A tryptophan on a β-strand of the ribosomal silencing factor RsfS, from Nitrospirota, was the landmark of this site, which also took in neighbouring loops and a helical stretch rich in aromatic residues.

Target sequence: MLDRNIKNRAVKIAGLAIDRKAGDTIILDLKGLSTIADYFVICSGENPSQIKAIAEAIDEYFSKKKIFPRGKEGLDFARWVLIDYGDIVIHIFDKETRAFYDLEKFWMDAPRIPVEGDS

The starting design was a helical minibinder of 69 residues: MDEELVEFLKRYIKWLIRRLRRKGPGSANAEEIRRYIEYFRELVSGSSSREELMDLIRELEEAMREAAQ

Folding the sequences together gives this model.
């Protein structure tokens, strides 16, 4: 599969998160660095309701296209939600949890894909 | 670390194990996996659930060895 198609999907996911007012939305390019995924999309919600709304927006958009995650974790607590779309893994955190686990520092050498509207 | 985050960390480690096993032999970058093991050990070092989490981390290490060859 062409990487451009996977990249465009990661950008779309980031856009859906930003549309739901997710904070600090980033895309990490993990190709050549990780065998687990090609891209991580990482963002923050202010509270559990917003975190769930971000996850729902992503799910709703892709389910209409018959694209379904391999798995989802953490929706019950909504402090760290993981959504596994295979080559793309999405992490939705509250701010405190994001700072503690600091996956961004773990992957600090990964190039970032520009995300419009993230200001 | 509070109980909700400990529970999520267990789920995250289990997710990693399943993903490595699904991809099969030759799918692991040994250096990446070593980094994950050190990262998780550091995270759990102060946890009251450390012993249970260390069991999962050992299972992850086993899955990595299988995936590396």
């Amino acid at each position: 599969m062409l990487d451009r198609n996977i990249k465009n999907r990661a950008v779309k996911i980031a856009g859906l998160a930003i549309d739901r007012k997710a904070g600090d939305t980033i895309i990490l390019d993990l190709k050549g660095l990780s065998t687990i995924a090609d891209y991580f999309v990482i963002c923050s919600g202010e509270n559990p309701s917003q975190i769930k709304a971000i996850a729902e927006a992503i799910d709703e958009y892709f389910s209409k296209k018959k694209i379904f995650p391999r798995g989802k974790e953490g929706l019950d607590f909504a402090r760290w939600v993981l959504i596994d779309y295979g080559d793309i893994v999405i992490h939705i955190f509250d701010k405190e949890t994001r700072a503690f686990y600091d996956l961004e520092k773990f992957w600090m050498d990964a190039p970032r894909i520009p995300v419009e509207g993230d200001s | 670390m509070d109980e909700e985050l400990v529970e999520f960390l267990k789920r995250y480690i289990k997710w990693l194990i399943r993903r490595l096993r699904r991809k099969g032999p030759g799918s692991a970058n040994a250096e990446e996996i070593r980094r994950y093991i050190e990262y998780f050990r550091e995270l759990v070092s102060g946890s009251s659930s450390r012993e249970e989490l260390m069991d999962l981390i050992r299972e992850l290490e086993e899955a990595m060895r299988e995936a590396a060859q």

All structures described here, like every gain, loss or tie, were computed rather than measured. Each candidate was made from and compared with the reference, the best design up to that point. Edited residues always belonged to the binder.

The first candidate changed asparagine 29, a loop residue with no steady target contact, to tryptophan. As a result, predicted affinity fell. The new ring rested on target Thr35, but binder Ser27 lost its backbone hydrogen bond to that residue, so the bulk may have disturbed the loop.

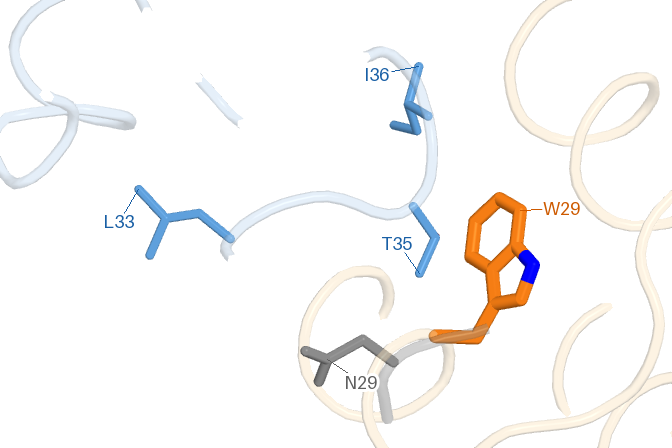
Asparagine 29 to tryptophan, with the old side chain gray, the new one orange, and target Leu33, Thr35 and Ile36 blue. Here and below, any dashes link polar atoms that lie close in one sampled model; the description keeps to bonds found in a majority of the models.

Next, glutamate 4 to isoleucine was paired with leucine 16 to glutamine. The glutamate had touched target Phe77 and formed a salt bridge with Arg79, while the leucine lay against Ile36. With these edits, binding was expected to weaken. The replacements only grazed target Arg79 and Ile36, and losing either the charge pair or the nonpolar packing could have been responsible.

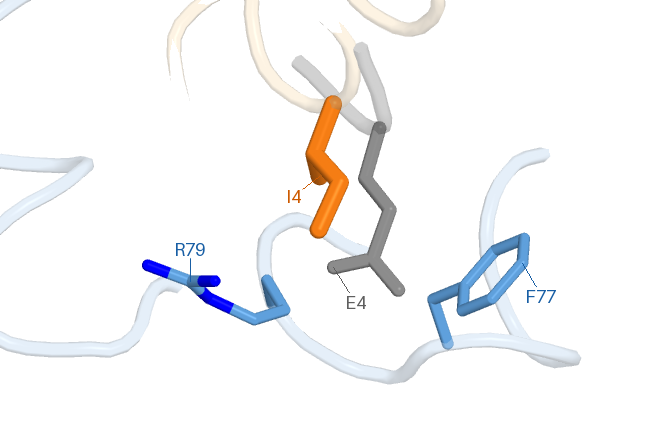
Glutamate 4 to isoleucine, beside target Phe77 and Arg79.

Phenylalanine 8 to valine, lysine 23 to asparagine and tyrosine 39 to phenylalanine came together. On the target, the phenylalanine had covered Glu73, Gly74 and Trp80, the lysine had hydrogen-bonded to the Thr35 backbone, and the tyrosine had bonded to the Tyr101 backbone while touching Leu103 and Phe106. This candidate was predicted to bind about as strongly as the reference. Both hydrogen bonds disappeared, but contact with target Trp80 and Phe106 survived, and new packing elsewhere perhaps compensated.

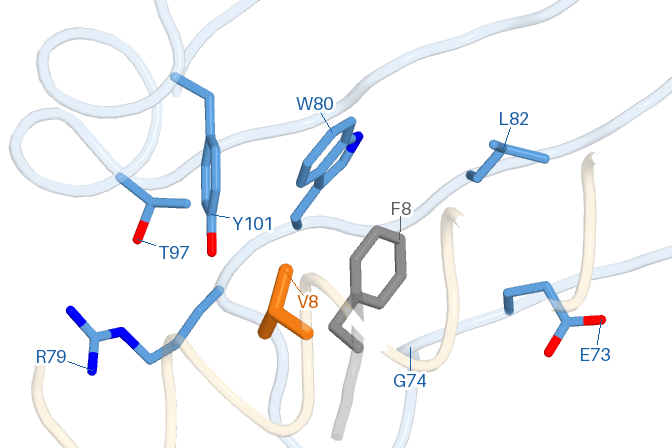
Phenylalanine 8 to valine, with target Glu73, Gly74 and Trp80 among its neighbours.

Another candidate combined tyrosine 12 to leucine, arginine 19 to phenylalanine and glutamate 32 to aspartate. The tyrosine had sat on target Trp80, Leu82 and His91. The arginine had paired with target Asp84 and bonded to the backbones of Ile36 and Gly86, and the glutamate had hydrogen-bonded to Ser34 and Thr35. Computed affinity dropped sharply. The binder could not be placed reliably, so no single edit could be blamed.

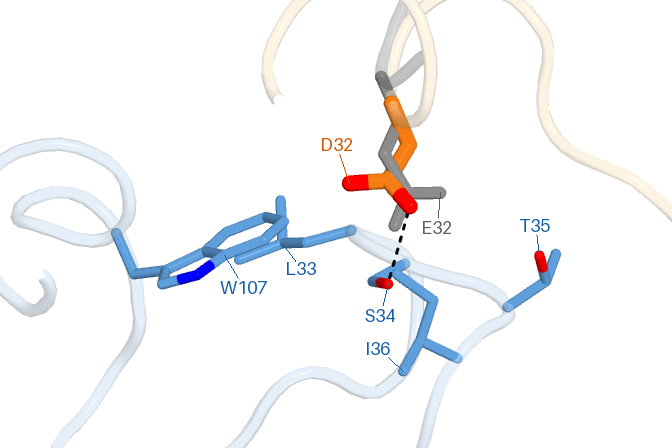
Glutamate 32 to aspartate, near target Ser34, Thr35 and Trp107.

Alanine 28 to histidine altered a residue that only brushed target Thr35, and came with glutamate 32 to asparagine, at the partner of Ser34 and Thr35. With both applied, modelled binding stayed about level. The asparagine made no steady contact, but the histidine hydrogen-bonded to target Ser34, possibly standing in for the glutamate.

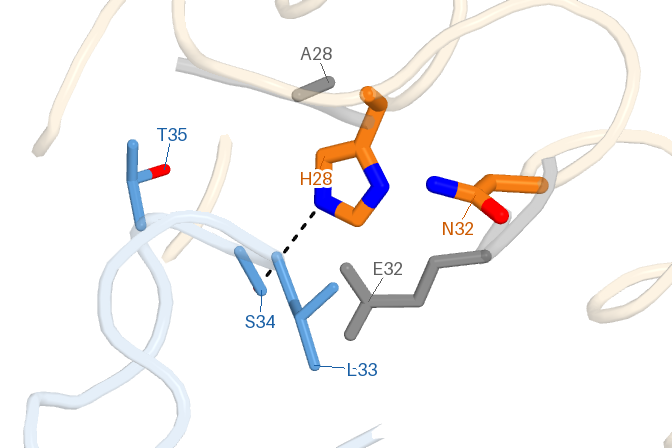
Glutamate 32 to asparagine and alanine 28 to histidine, near target Leu33, Ser34 and Thr35, with the old binder laid onto the new pose.

The first helix then received phenylalanine 8 to valine, arginine 11 to glycine and tyrosine 12 to threonine. Both rings had touched target Trp80, and the arginine had formed a salt bridge with Asp76. Predicted binding roughly matched the reference. Valine and threonine still reached target Trp80, and binder Trp15 picked up target Glu73, though the contacts did not fully explain why so much trimming was tolerated.

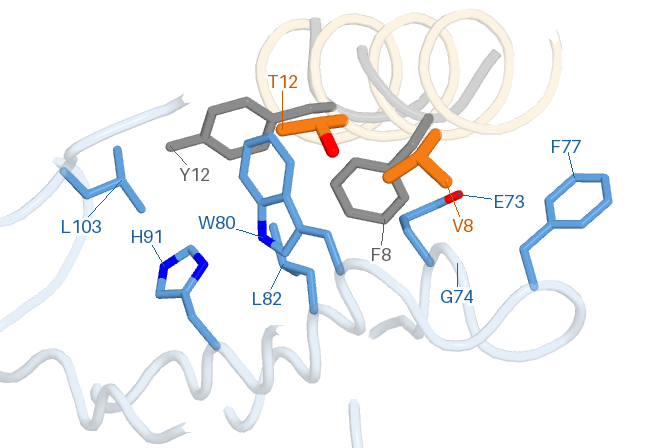
Phenylalanine 8 to valine and tyrosine 12 to threonine, around target Trp80, Leu82 and His91.

Serine 27, which had made a backbone hydrogen bond to target Thr35, was changed to glutamine. Predicted affinity was essentially neither gained nor lost. The glutamine scarcely reached Thr35, suggesting that this bond was dispensable on its own.

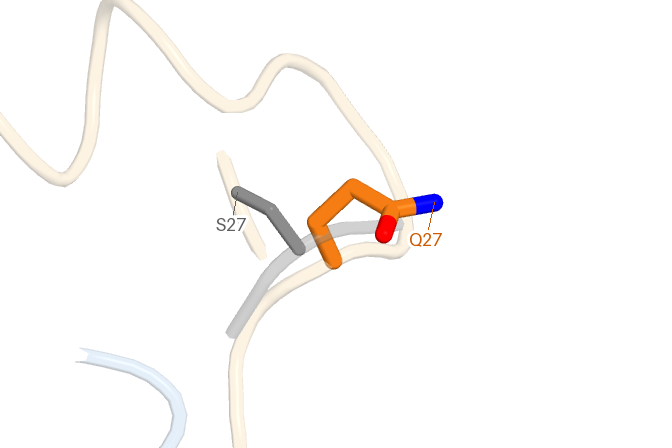
Serine 27 to glutamine, with no target residue near enough to be drawn.

Arginine 19 to phenylalanine was then tried alone, at the residue linking target Asp84 with the Ile36 and Gly86 backbones. With this edit, binding was expected to weaken. The ring leaned on target Thr35 and Ile36 but offered neither charge nor hydrogen bond donors, which this acidic spot probably needed.

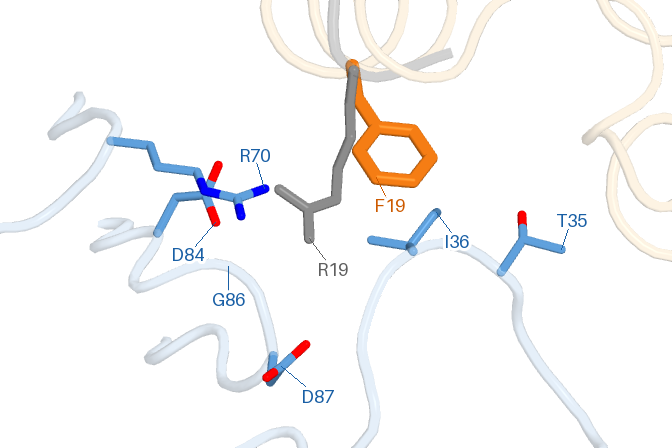
Arginine 19 to phenylalanine, among target Thr35, Ile36, Asp84 and Gly86.

Methionine 1 to glutamine, leucine 16 to aspartate and tyrosine 39 to leucine followed. The methionine had touched target Phe100, the leucine Ile36, and the tyrosine Tyr101, Leu103 and Phe106. This candidate was predicted to bind more weakly than the reference. No dependable arrangement of the complex emerged, so a charge placed beside nonpolar target Ile36 was only one possible cause.

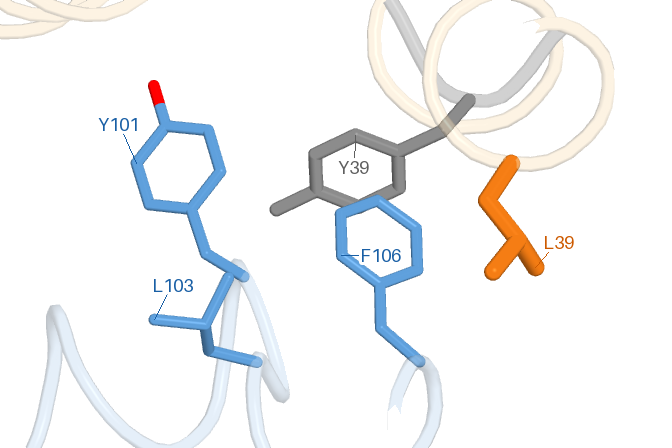
Tyrosine 39 to leucine, beside target Tyr101, Leu103 and Phe106.

Arginine 22, which had no lasting contact with the target, was changed to lysine. Computed affinity stayed about the same. The lysine was equally unengaged and kept the positive charge, so the interface presumably saw little difference.

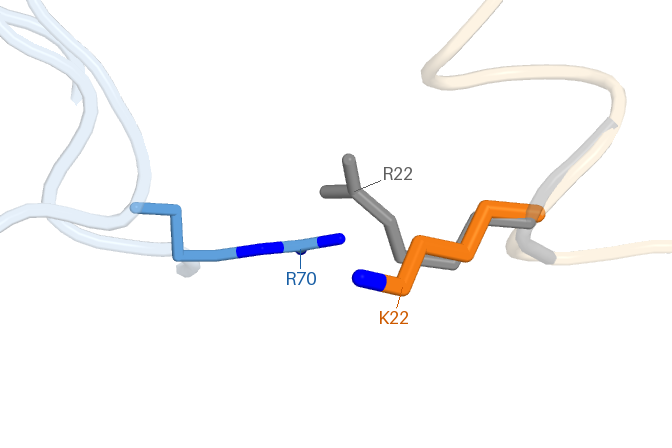
Arginine 22 to lysine, near target Arg70.

Arginine 11 to methionine replaced the salt-bridge partner of target Asp76. With this edit, binding was expected to strengthen greatly, and the candidate became the reference. The methionine packed against target Glu73 and Trp80, while binder Phe8 exchanged target Glu73 and Gly74 for Phe77 and Arg79. A flexible nonpolar chain probably suited the tryptophan's surface. Glycine here had brought no gain in an earlier combination, which pointed to added packing rather than mere removal of the arginine.

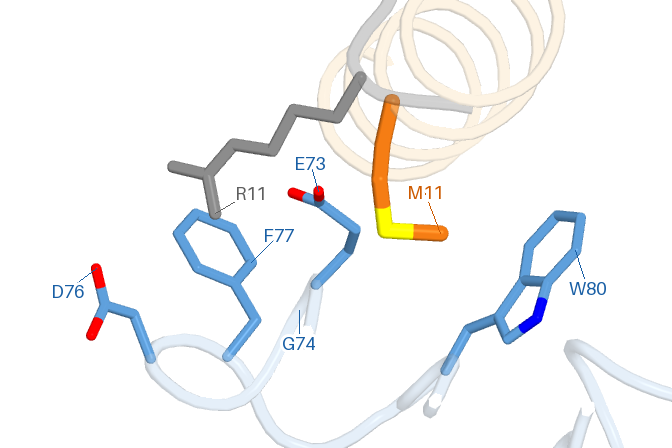
Arginine 11 to methionine, with target Glu73, Asp76 and Trp80.

With binder Met11 carried forward, phenylalanine 8 to aspartate was combined with arginine 19 to lysine. The ring had touched target Phe77, Arg79, Trp80, Thr97 and Tyr101, and the arginine still held Asp84. This candidate was predicted to bind less strongly than the reference. The aspartate paired with target Arg79 and the lysine kept the arginine's main polar bonds, but the binder shifted. Lost aromatic packing may have outweighed the new salt bridge.

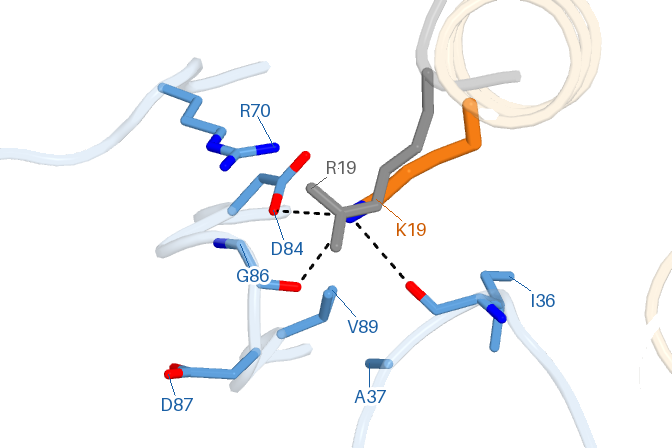
Arginine 19 to lysine, among target Ile36, Arg70, Asp84 and Gly86.

Tryptophan 15 to tyrosine changed a residue that lay across target Ile36, Leu82, Asp84 and Val89 and hydrogen-bonded to Asp84. As a result, predicted affinity declined. The tyrosine kept the hydrogen bond but lost Ile36 and Val89, suggesting that the broader indole was needed to span this hydrophobic patch.

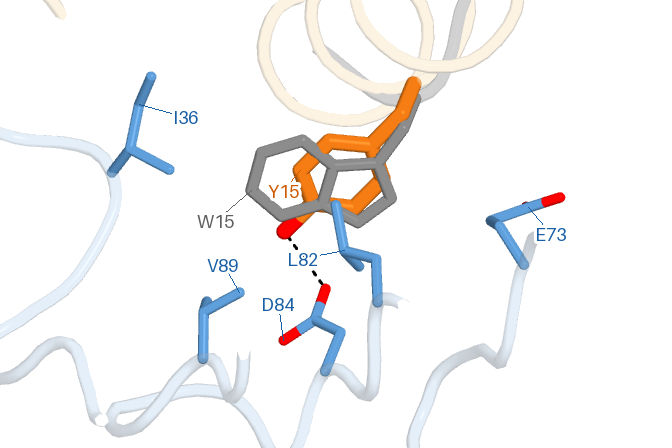
Tryptophan 15 to tyrosine, over target Ile36, Leu82, Asp84 and Val89.

In the second helix, tyrosine 36, which had rested on target Phe106 and Trp107, was changed to leucine. Binding was expected to persist much as before. The leucine retained only Phe106, so a smaller nonpolar side chain apparently sufficed.

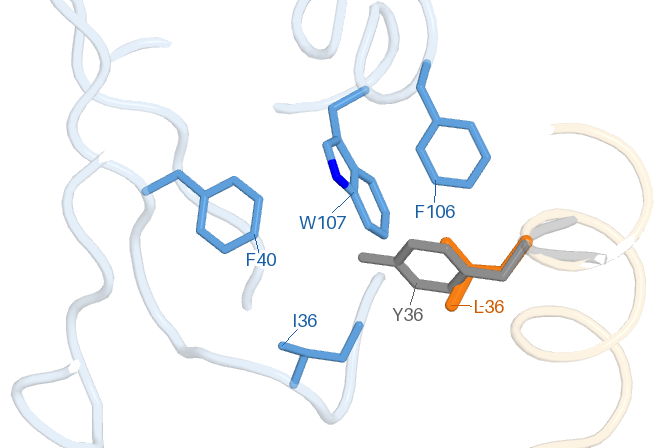
Tyrosine 36 to leucine, beside target Phe106 and Trp107.

Leucine 5 to glutamine, asparagine 29 to aspartate and aspartate 55 to lysine were evaluated together. The leucine had contacted target Phe100 and Tyr101, the asparagine had skimmed Thr35, and the aspartate, in the third helix, had no steady contact. The candidate was predicted to bind more strongly than the reference and replaced it, carrying all three edits forward. Binder Gln5 kept target Phe100 and a backbone hydrogen bond to Tyr101, binder Asp29 gained a backbone bond to target Thr35, and binder Glu32 reached target Trp107. The lysine stayed unengaged. A better-seated loop may have helped, but no edit was isolated.

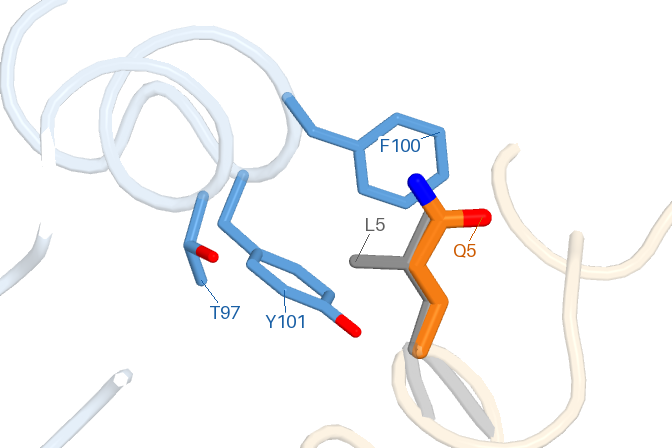
Leucine 5 to glutamine, with target Thr97, Phe100 and Tyr101.

Glutamate 32 to glutamine changed the side chain that hydrogen-bonded to target Ser34 and Thr35 and touched Ile36 and Trp107. Computed affinity fell. The glutamine bonded only to the backbone of target Leu33. Since the two side chains are similar in size, the loop's hydroxyl and backbone donors probably preferred a carboxylate.

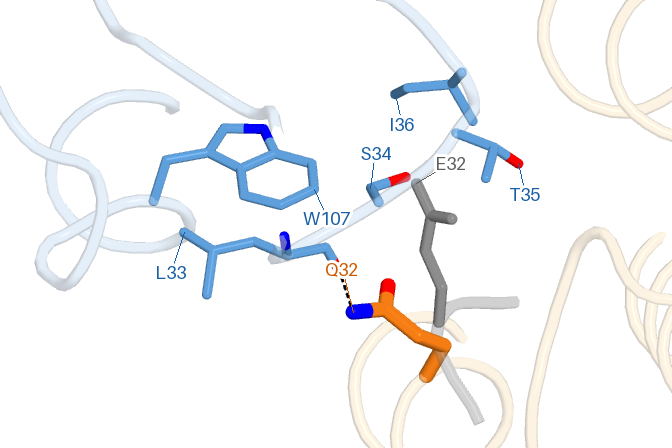
Glutamate 32 to glutamine, along target Leu33, Ser34, Thr35 and Ile36.

Arginine 19 to histidine came with tyrosine 39 to glycine. The arginine had bridged to target Asp84, and the tyrosine had engaged Tyr101, Leu103 and Phe106. With both applied, modelled binding weakened greatly. The histidine kept target Ile36 but lost Asp84 and Gly86, and the glycine hardly met Phe106. The cost probably reflected losses on both helices, in unknown proportion.

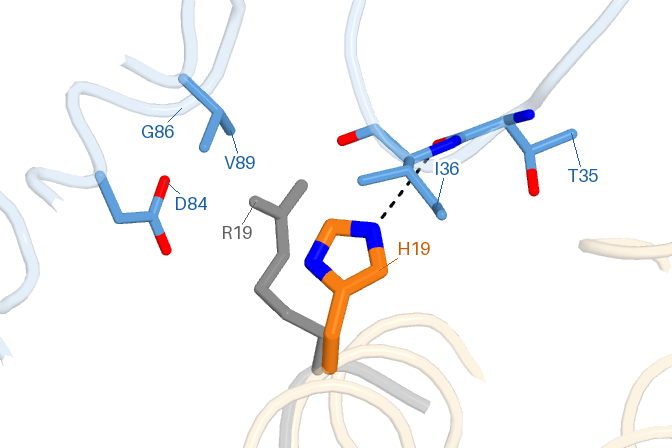
Arginine 19 to histidine, near target Ile36, Asp84 and Gly86.

Glutamate 4 to leucine and arginine 35 to proline replaced, respectively, a salt-bridge partner of target Arg79 and a residue that touched Phe106 and bonded to its backbone. The candidate was predicted to bind about as well as the reference. The leucine found target Phe77 and the proline stayed against Phe106, so nonpolar contact may have offset the lost polar bonds.

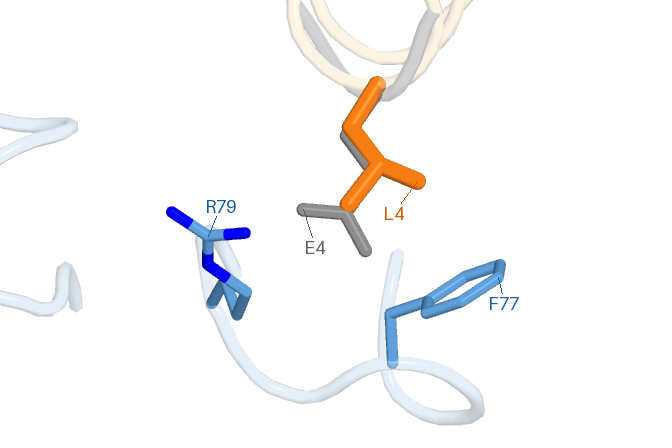
Glutamate 4 to leucine, beside target Phe77 and Arg79.

Phenylalanine 8 to aspartate and arginine 19 to lysine then recurred, on a reference now containing Gln5, Asp29 and Lys55. As before, the ring had touched target Phe77, Arg79, Trp80, Thr97 and Tyr101, and the arginine had held Asp84. This time predicted affinity rose, and both edits were kept. The aspartate paired with target Arg79 and also touched Tyr101, while the lysine preserved the bonds to Asp84, Ile36 and Gly86. Binder Glu4 kept its own salt bridge to target Arg79, lost in the earlier attempt. The intervening edits may have let the binder accept the pair without shifting.

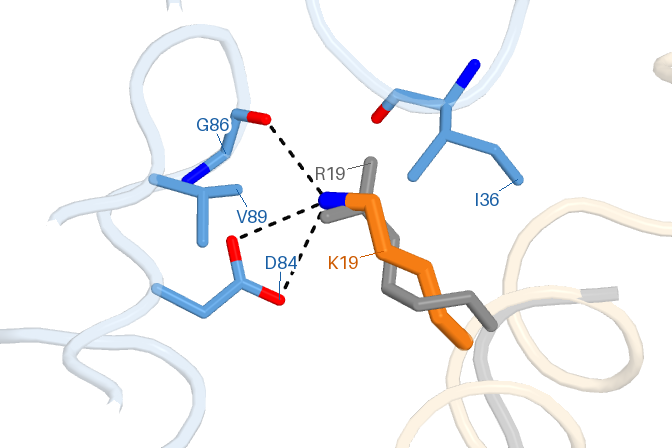
Arginine 19 to lysine, with target Ile36, Asp84, Gly86 and Val89.

That candidate was the best overall, and was predicted to bind far more strongly than the starting design, with a confidently modelled interface. Its new residues were Gln5, Asp8, Met11, Lys19, Asp29 and Lys55.

Final sequence: MDEEQVEDLKMYIKWLIRKLRRKGPGSADAEEIRRYIEYFRELVSGSSSREELMKLIRELEEAMREAAQ

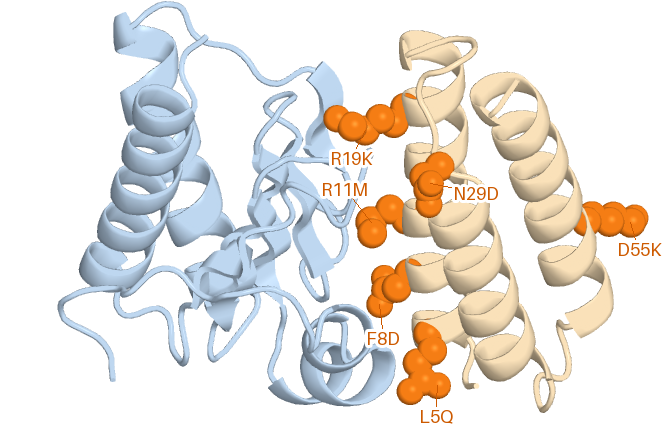
The whole final complex, with the target pale blue, the binder pale orange and the side chains that differ from the start as orange spheres.

Overall, the predictions favored nonpolar cover over the target's strands, flanked by charged anchors. On the binder, that meant methionine at position 11 against target Trp80, and tryptophan at 15 across target Ile36, Leu82 and Val89. They also favored a long, positive side chain at 19 for target Asp84 and the nearby backbone, and glutamate at 32 for target Ser34 and Thr35. Binder position 36 accepted either tyrosine or leucine against target Phe106. Combined edits gave weaker support for leucine at 16 and an aromatic ring at 39. Aspartate at 8, facing target Arg79, was tested only with lysine at 19, and the pair helped in just one of two backgrounds. The predictions argued against a ring at 19, a smaller ring at 15, tryptophan at 29, and a neutral amide at 32 unless another residue took over its hold on the target loop.